The target was a putative Crp/Fnr family transcriptional regulator from Rhodomicrobium, possibly a single domain of it: MLDHKIELLQQVPLFRGLSEELLEAIAAIGQKTFFEADAKLITEGETGSTAYLIMTGKAGCPRIEAGELYVEDLWPGTLVGELGMLVETVHSVSVTAQERLRALAFSRDAFRATMEKHPELAEHISEKLLVRLHGLAAEIRRVDGKLAEIEKSEQAA

The starting design was a 65-residue minibinder: SRRRKRRLLRFLSSYIIKPALKFFLVMFKLFSFKGGSDDAVREVESLFREFAEMSSRYSEKLERA

The predicted pose of the binder on its target:
Amino acid sequence: MLDHKIELLQQVPLFRGLSEELLEAIAAIGQKTFFEADAKLITEGETGSTAYLIMTGKAGCPRIEAGELYVEDLWPGTLVGELGMLVETVHSVSVTAQERLRALAFSRDAFRATMEKHPELAEHISEKLLVRLHGLAAEIRRVDGKLAEIEKSEQAA
Amino acid sequence: SRRRKRRLLRFLSSYIIKPALKFFLVMFKLFSFKGGSDDAVREVESLFREFAEMSSRYSEKLERA
Repeated sequence: MLDHKIELLQQVPLFRGLSEELLEAIAAIGQKTFFEADAKLITEGETGSTAYLIMTGKAGCPRIEAGELYVEDLWPGTLVGELGMLVETVHSVSVTAQERLRALAFSRDAFRATMEKHPELAEHISEKLLVRLHGLAAEIRRVDGKLAEIEKSEQAA
Repeated sequence: SRRRKRRLLRFLSSYIIKPALKFFLVMFKLFSFKGGSDDAVREVESLFREFAEMSSRYSEKLERA
């Protein structure tokens, strides 16, 4: 039972590489909750202060791939609303339970208290977000290169 | 070309720039709560300047396209 929380927390990309001690500290502040089918875990355009680790059930999140809108399934081990757990921010998407869903709720206040107690956790979180930011910058540079090539081709014609 | 260029600019704006803006805001707020190292702060600021310059360039191109 306890091992299931740690197992699912280890699957969260934001928490990957954390020690067992830190994962146990995070697990300890999780509060059991549930959502009925069609209930929203987070709502686009609203601020939120709670992230939800899906324990059982499935949720859906709108995605766009190659200009096509679809709903991505979110399975146990997904942490929904993770940025709102860290800082006050507006949700960019809605996430909806597709069936009755059990989750662990992590409040921003509790998670911040954990980061204050364990500064290495805060450093780890910042590093993971910085890696994501570098990834976005790399993608921007790649597309910028494609645009420059198109413009060069158009001027040569 | 004009169609392809416009498609790339829309893709860049919607799926890359907008998420990047969100992450910059999150990083700055996180540093305010739990101070980042000088190196980490400088790195985020450097990326922000690069992003802002590219965003300005792309906005100008989209307006003309």

The site ran along a largely hydrophobic helical surface of the target, from Leu129 to Ile150, bordered by charged residues such as Arg141, Asp144 and Glu151. It also took in Leu83, the Val87 to Ser92 loop and a patch around Met115. The binder's first helix lay along this site, with its second helix alongside.

All structures and binding outcomes here are computed predictions, with no experimental measurements behind them. Each mutant was compared with the baseline, the best design up to that point.

## Mutant 1

The Leu8Val mutant was predicted to bind about as strongly as the starting design. In the binder's first helix, Leu8 had rested against the target's Val143 and Leu147, whereas the shorter valine reached only Leu147. The lost contact apparently mattered little, and the baseline stayed.

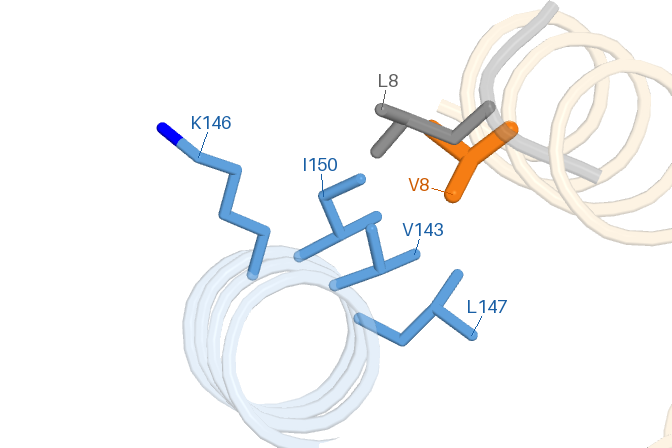
Leu8Val beside target Val143 and Leu147, with the old side chain gray, the new one orange and target residues blue. Only one of the repeated predictions is pictured each time, with dashes for its possible hydrogen bonds; the text counts only contacts that most of the models share.

## Mutant 2

Benchmarked against the baseline, Glu43Pro ranked far lower for predicted binding. Glu43, in the binder's second helix, had lain against target Leu130 and hydrogen-bonded to His134. The mutant could not be placed reliably on the target and was dropped. Proline cannot make that side-chain bond and lacks the backbone NH a helix relies on, so either loss may have contributed.

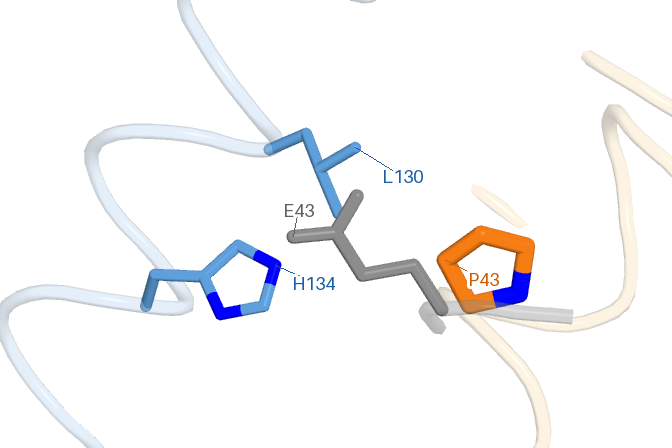
Glu43Pro with target Leu130 and His134.

## Mutant 3

Lys5Arg left the binder's modelled hold on the target much as it was. Lys5, early in the first helix, had formed a salt bridge with target Glu151. Arginine kept it, added one to Glu154 and leaned on Ile150. Either positive side chain seemed to suit this acidic end of the site, and the change was not adopted.

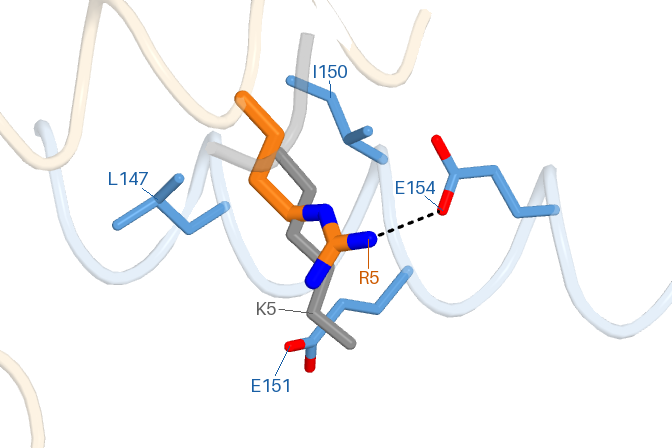
Lys5Arg near target Ile150, Glu151 and Glu154.

## Mutant 4

The mutant combining Leu12Tyr, Ala20His, Lys22Val and Glu43Phe was expected to bind far less strongly. It had no dependable docked structure and was discarded. Larger side chains replaced Leu12, against target Ile140 and Val143, and Ala20, against target Leu136. Valine and phenylalanine gave up the hydrogen bonds from Lys22 to target Val90 and Ser92 and from Glu43 to target His134. Crowding or lost bonds could have been responsible, but no change was isolated.

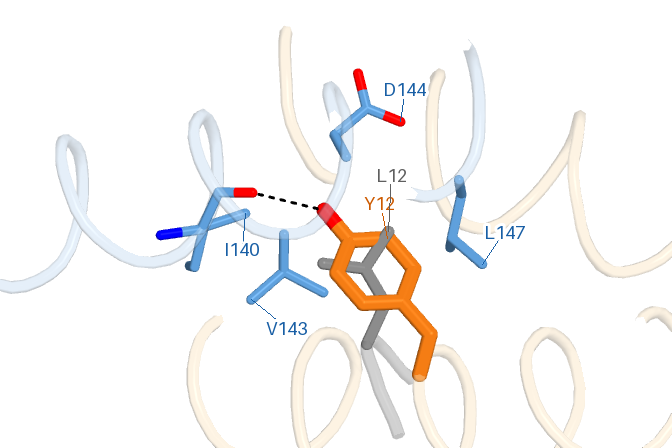
Leu12Tyr among target Ile140, Val143, Asp144 and Leu147.

## Mutant 5

Set against the baseline, Ile16Tyr ranked higher for predicted binding. Ile16, midway along the first helix, had touched target Glu139 and Ile140. Tyrosine kept those contacts and extended to Leu136 and Val143. Its broad ring probably covered more of this hydrophobic surface, while its hydroxyl could tolerate the polar edge. This mutant became the baseline.

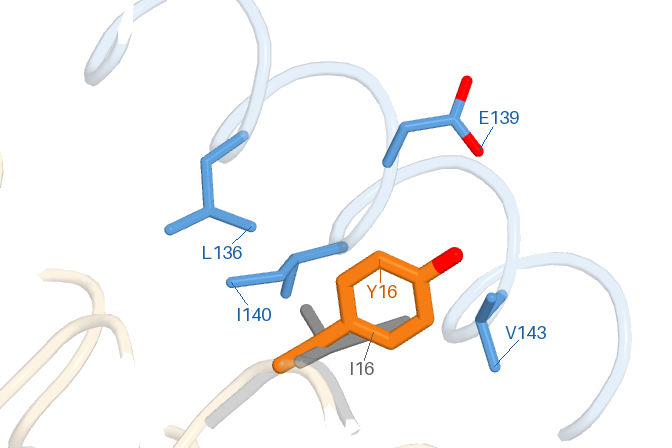
Ile16Tyr against target Leu136, Glu139, Ile140 and Val143.

## Mutant 6

Together, Arg2Glu, Ala20Glu, Phe23Met and Met27Phe left the predicted hold about the same, although the binder shifted on the target. Phe27 spread beyond target Leu129 to Leu86, Met115, Ile125 and Ser126. Met23 kept target Leu129 but traded Arg132 and Leu133 for Leu83 and Val87. Glu20 lost Ala20's contact with target Leu136, and Glu2 put a negative charge near target Glu154. Gains and losses may have cancelled, and none of the changes was kept.

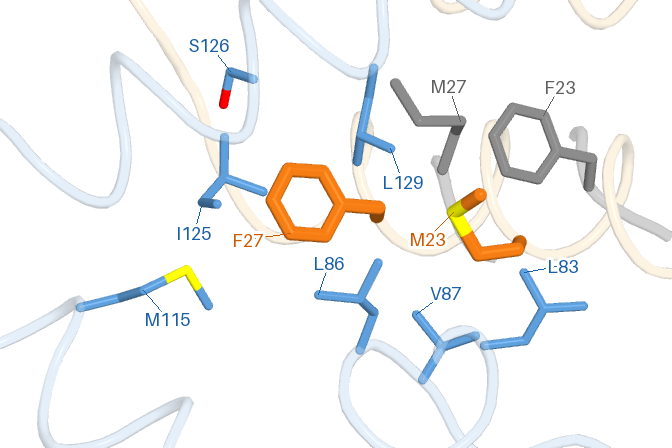
Met27Phe and Phe23Met with target Leu83, Leu86, Val87, Met115 and Leu129.

## Mutant 7

The Leu9Ile and Phe33His mutant was predicted to bind far less strongly, and its position on the target was uncertain. Leu9 had met target Leu147, while Phe33, at the far end of the first helix, had covered target Arg112, Met115 and Glu116. Isoleucine is less favorable in a helix and histidine is more polar than phenylalanine, so either could have hurt. Both were discarded.

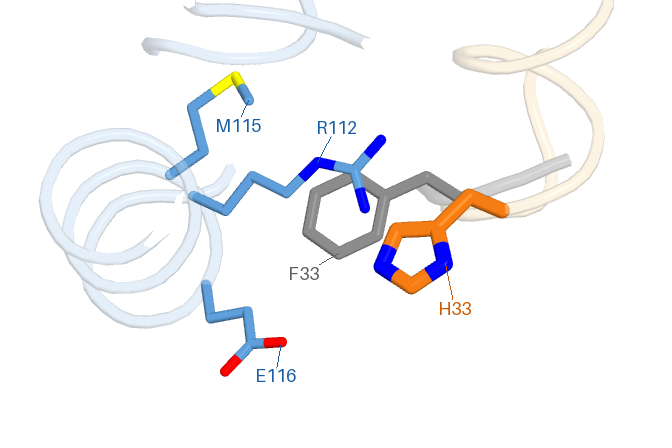
Phe33His, laid onto the earlier design's pose, beside target Arg112, Met115 and Glu116.

## Mutant 8

Compared with the baseline, Tyr16His with Met54Ile ranked about equally for predicted binding. His16 kept target Glu139, Ile140 and Val143 but missed Leu136, suggesting that a smaller ring could do much of tyrosine's work. In the binder's second helix, Ile54 retained methionine's contact with target Ile140 and lost Asp144. The baseline did not change.

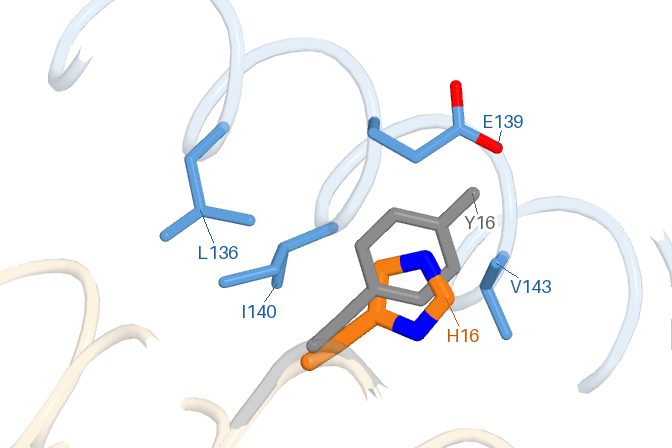
Tyr16His with target Leu136, Glu139, Ile140 and Val143.

## Mutant 9

Tyr15Thr, Lys22Arg, Phe33Trp and Phe51Thr left the computed grip roughly where it was. Thr15 lost tyrosine's faint contact with target Ile64. Arg22 still hydrogen-bonded to the backbone of target Val90, though no longer to Ser92. Trp33 covered the same target residues as phenylalanine, while Thr51 lost target Ala137 and only grazed Ile140. A benefit from one change could have been masked by another, and the set was not adopted.

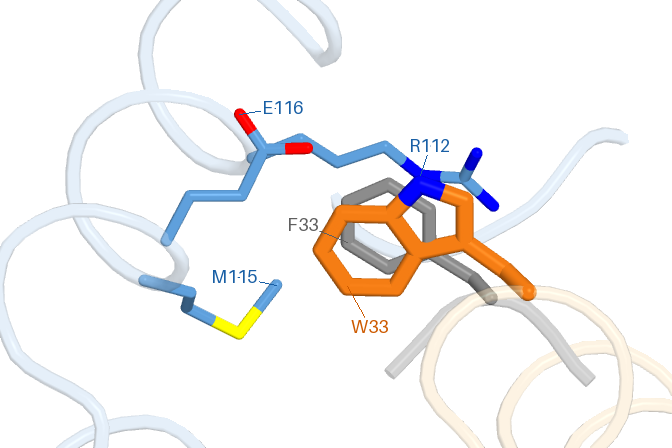
Phe33Trp against target Arg112, Met115 and Glu116.

## Mutant 10

The mutant carrying Ser1Gly, Leu12Ile, Lys29Arg and Glu50Lys was expected to bind far more weakly. No trustworthy binding arrangement emerged, and it was dropped. Ser1 had been marginal, but Leu12 had rested on target Ile140 and Val143, and Lys29 had hydrogen-bonded to the backbone of target Glu88. Glu50Lys turned the salt-bridge partner of target Arg141 into a like charge, a plausible but unisolated cause.

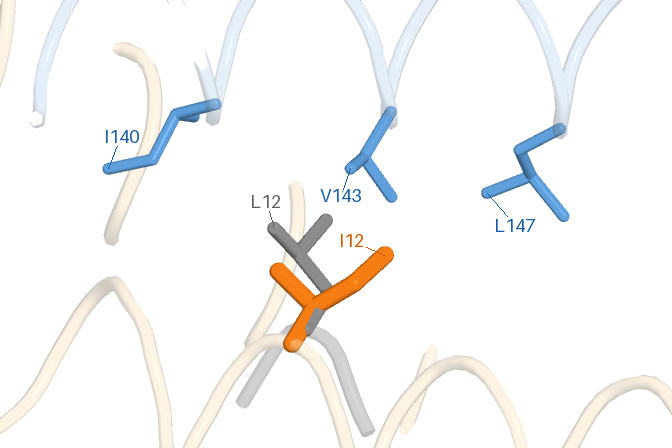
Leu12Ile near target Ile140, Val143 and Leu147.

## Mutant 11

Benchmarked against the baseline, Phe24Ala with Phe33Trp ranked higher for predicted binding. Trp33 presented a larger ring to the same target residues, Arg112, Met115 and Glu116. Ala24 kept only a trace of phenylalanine's contact with target Leu133, but the binder's Met27 now reached that residue. Binder Phe23 also gained target Leu136, which Tyr16 and Ala20 lost, and binder Leu30 gained target Val87.

Removing bulk at position 24 may have let the helix settle differently. Tryptophan had brought no net gain among other changes in mutant 9, so the credit could not be assigned. Both changes entered the baseline.

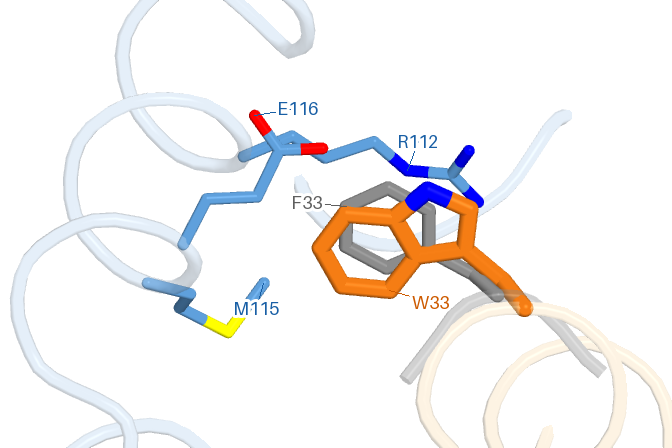
Phe33Trp beside target Arg112, Met115 and Glu116.

## Mutant 12

Lys22Arg and Lys34Thr left the modelled hold essentially unchanged. Arg22 only brushed target Val90 and Ser92, where lysine had made hydrogen bonds, and Thr34 weakened the contact with target Ala122. These polar contacts at the edge of the site seemed to contribute little, and the baseline kept both lysines.

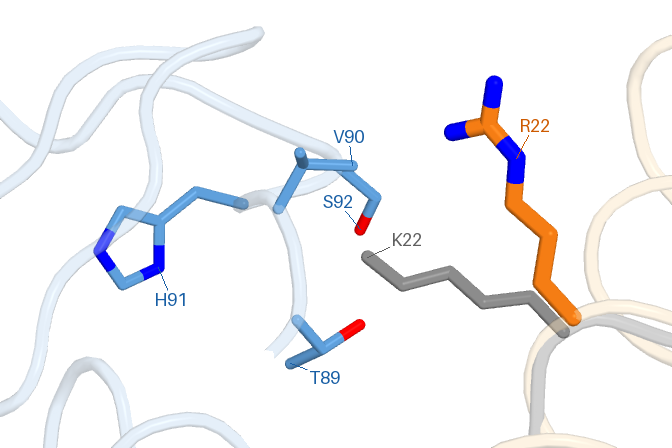
Lys22Arg at the target loop of Thr89, Val90, His91 and Ser92.

## Mutant 13

The Phe23Glu, Leu30Thr, Glu50Gln and Met54Tyr mutant was predicted to bind far less strongly, with no reliable placement on the target. Phe23 had sat among target Leu83, Leu129, Leu133 and Leu136, where burying a negative charge would probably be costly despite nearby Arg132. The other changes made the contacts with target Val87 and Ile140 more polar and removed the charge paired with Arg141. Their effects could not be separated, and all were discarded.

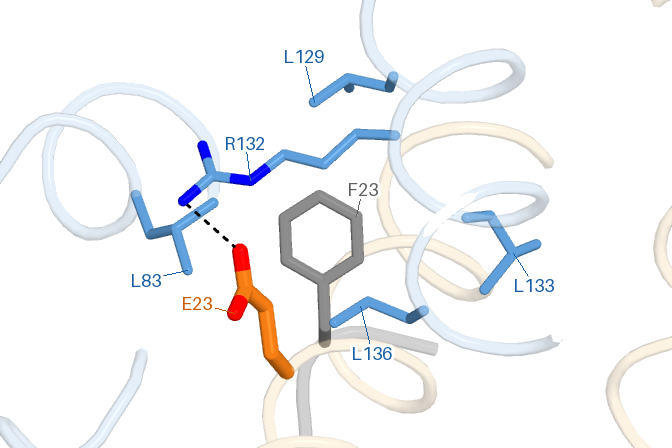
Phe23Glu among target Leu83, Leu129, Arg132, Leu133 and Leu136.

## Mutant 14

Against the baseline, the combination of Lys5Arg, Ser13Gln, Phe23Ile and Met54Phe ranked higher for predicted binding. Phe54 kept target Ile140 and added Asp144. Ile23 held target Leu129, Arg132 and Leu133 while giving up Leu83 and Leu136. Arg5 kept a salt bridge to target Glu154 and moved from Leu147 and Glu151 to Ile150. Position 13 stayed clear of the target.

Elsewhere, binder Arg4, Leu8 and Tyr15 gained target Ile150, Val143 and Arg63, respectively. Lys5Arg alone had been neutral earlier, so better hydrophobic fit at 23 or 54 was a plausible, unproven explanation. All four changes were carried forward.

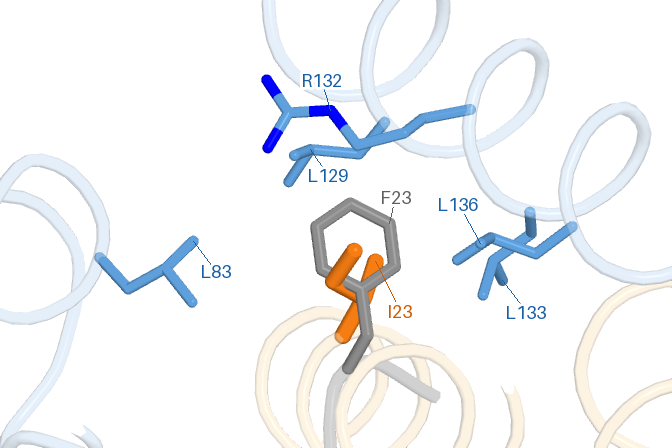
Phe23Ile with target Leu83, Leu129, Arg132, Leu133 and Leu136.

## Mutant 15

Ala40Lys left the predicted hold about as it was. Ala40, in the binder's second helix, had made no lasting contact, whereas lysine formed salt bridges with target Glu123 and Glu127 and lay against Leu130. Exposed salt bridges often barely repay the cost of displacing water, which may explain the result. The change was not kept.

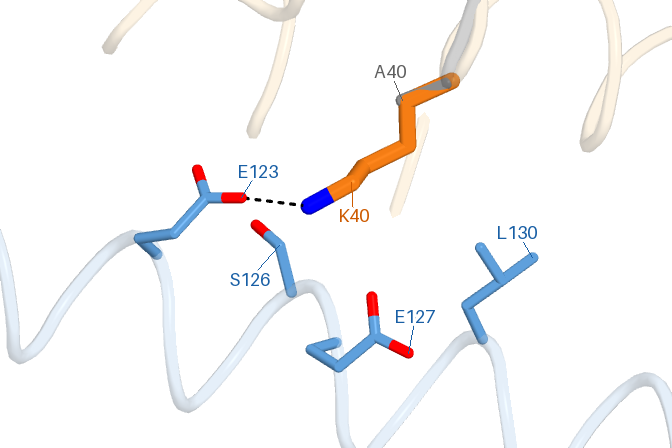
Ala40Lys near target Glu123, Glu127 and Leu130.

## Mutant 16

The Arg10Leu and Ala40Lys mutant was expected to bind about as strongly as the baseline. Lys40 again paired with target Glu123 and Glu127, while position 10 in the binder's first helix stayed out of contact with either side chain. The added hydrophobic residue thus had no evident partner on the target, and the baseline stood.

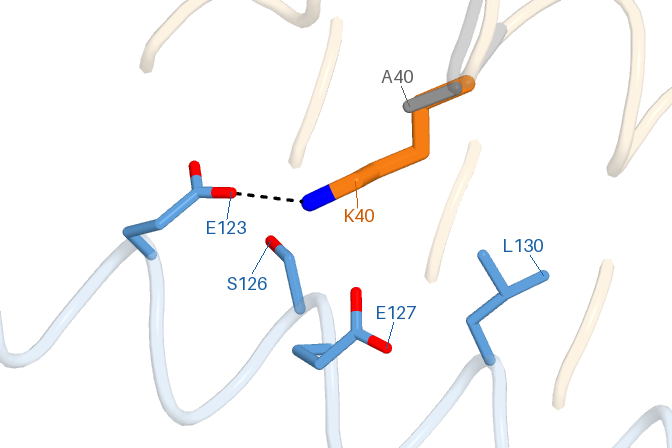
Ala40Lys with target Glu123, Ser126, Glu127 and Leu130.

## Mutant 17

Measured against the baseline's predicted binding, Arg2Val, Leu12Tyr, Tyr15Met and Trp33Ser together ranked lower. Ser33 only skimmed target Arg112, abandoning the Met115 and Glu116 that tryptophan had covered. Tyr12 kept target Val143 but exchanged Ile140 for Leu147. Hydrogen bonds from position 2 to target Glu154 and from position 15 to the backbone of target Ile64 also disappeared. Losing the large ring at 33 probably contributed, though it was not tested alone, and the mutant was set aside.

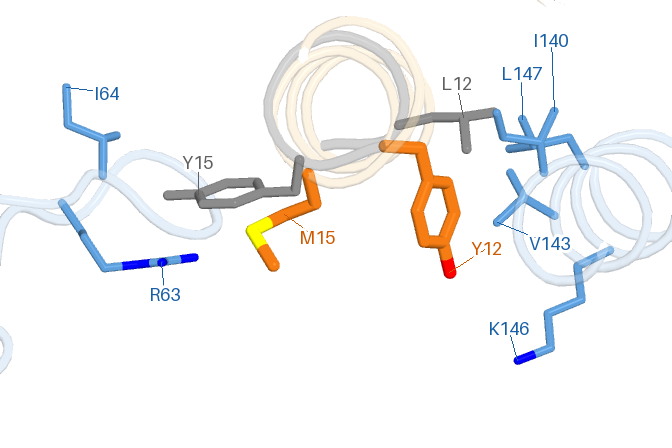
Leu12Tyr and Tyr15Met with target Arg63, Ile64, Ile140, Val143 and Leu147.

## Mutant 18

Met27Ile with Lys34Met loosened the binder's modelled hold. Met27 had stretched across target Ser126, Leu129, Leu130 and Leu133, but the shorter, branched isoleucine reached only Leu129, and binder Ile23 lost its own contact there. Met34 settled against target Ala122. Reduced reach at 27 seemed the likelier cause, although the changes were only tested together. Neither was kept.

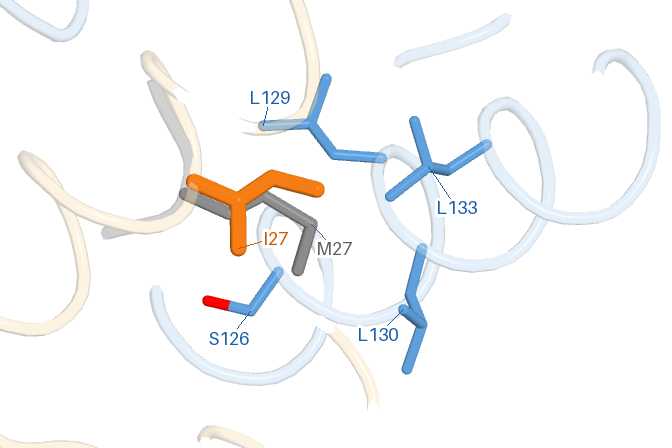
Met27Ile beside target Ser126, Leu129, Leu130 and Leu133.

## What the target wants

The best design was mutant 14, which ranked far above the start for predicted binding and had a confidently modelled interface. It carried Lys5Arg, Ser13Gln, Ile16Tyr, Phe23Ile, Phe24Ala, Phe33Trp and Met54Phe: SRRRRRRLLRFLQSYYIKPALKIALVMFKLFSWKGGSDDAVREVESLFREFAEFSSRYSEKLERA

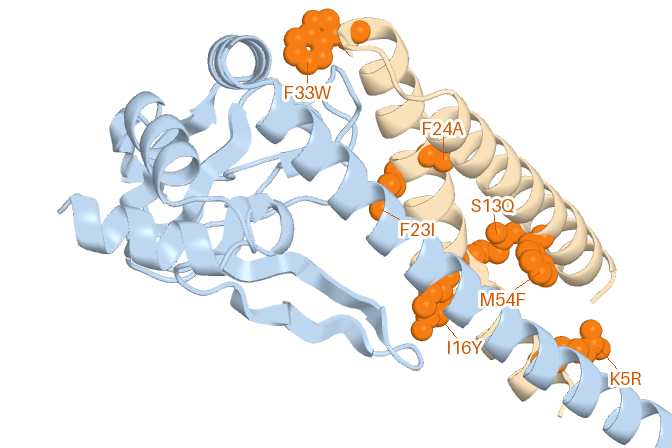
The final complex, with the target pale blue, the binder pale orange and side chains that differ from the start as orange spheres.

The predictions favored continuous hydrophobic cover of the target helix from Leu129 to Leu147. On the binder, that meant leucine at 12, a ring at 16, a nonpolar residue at 23, a long side chain at 27 and phenylalanine at 54. Small alanine at 24 accompanied a large aromatic at 33, which faced target Met115. Only Ile16Tyr improved predicted binding on its own, so the other preferences rest on combined changes.

Around this core, the favored designs kept binder Glu43 by target His134, Glu50 opposite target Arg141 and a positive residue at 5 near target Glu151 and Glu154. Extra salt bridges from position 40 brought no predicted gain. The predictions argued most directly against proline at 43 and, more tentatively, against a charge at 23, a small or polar residue at 33, a short branched one at 27, replacing Leu12, or removing the negative charge at 50.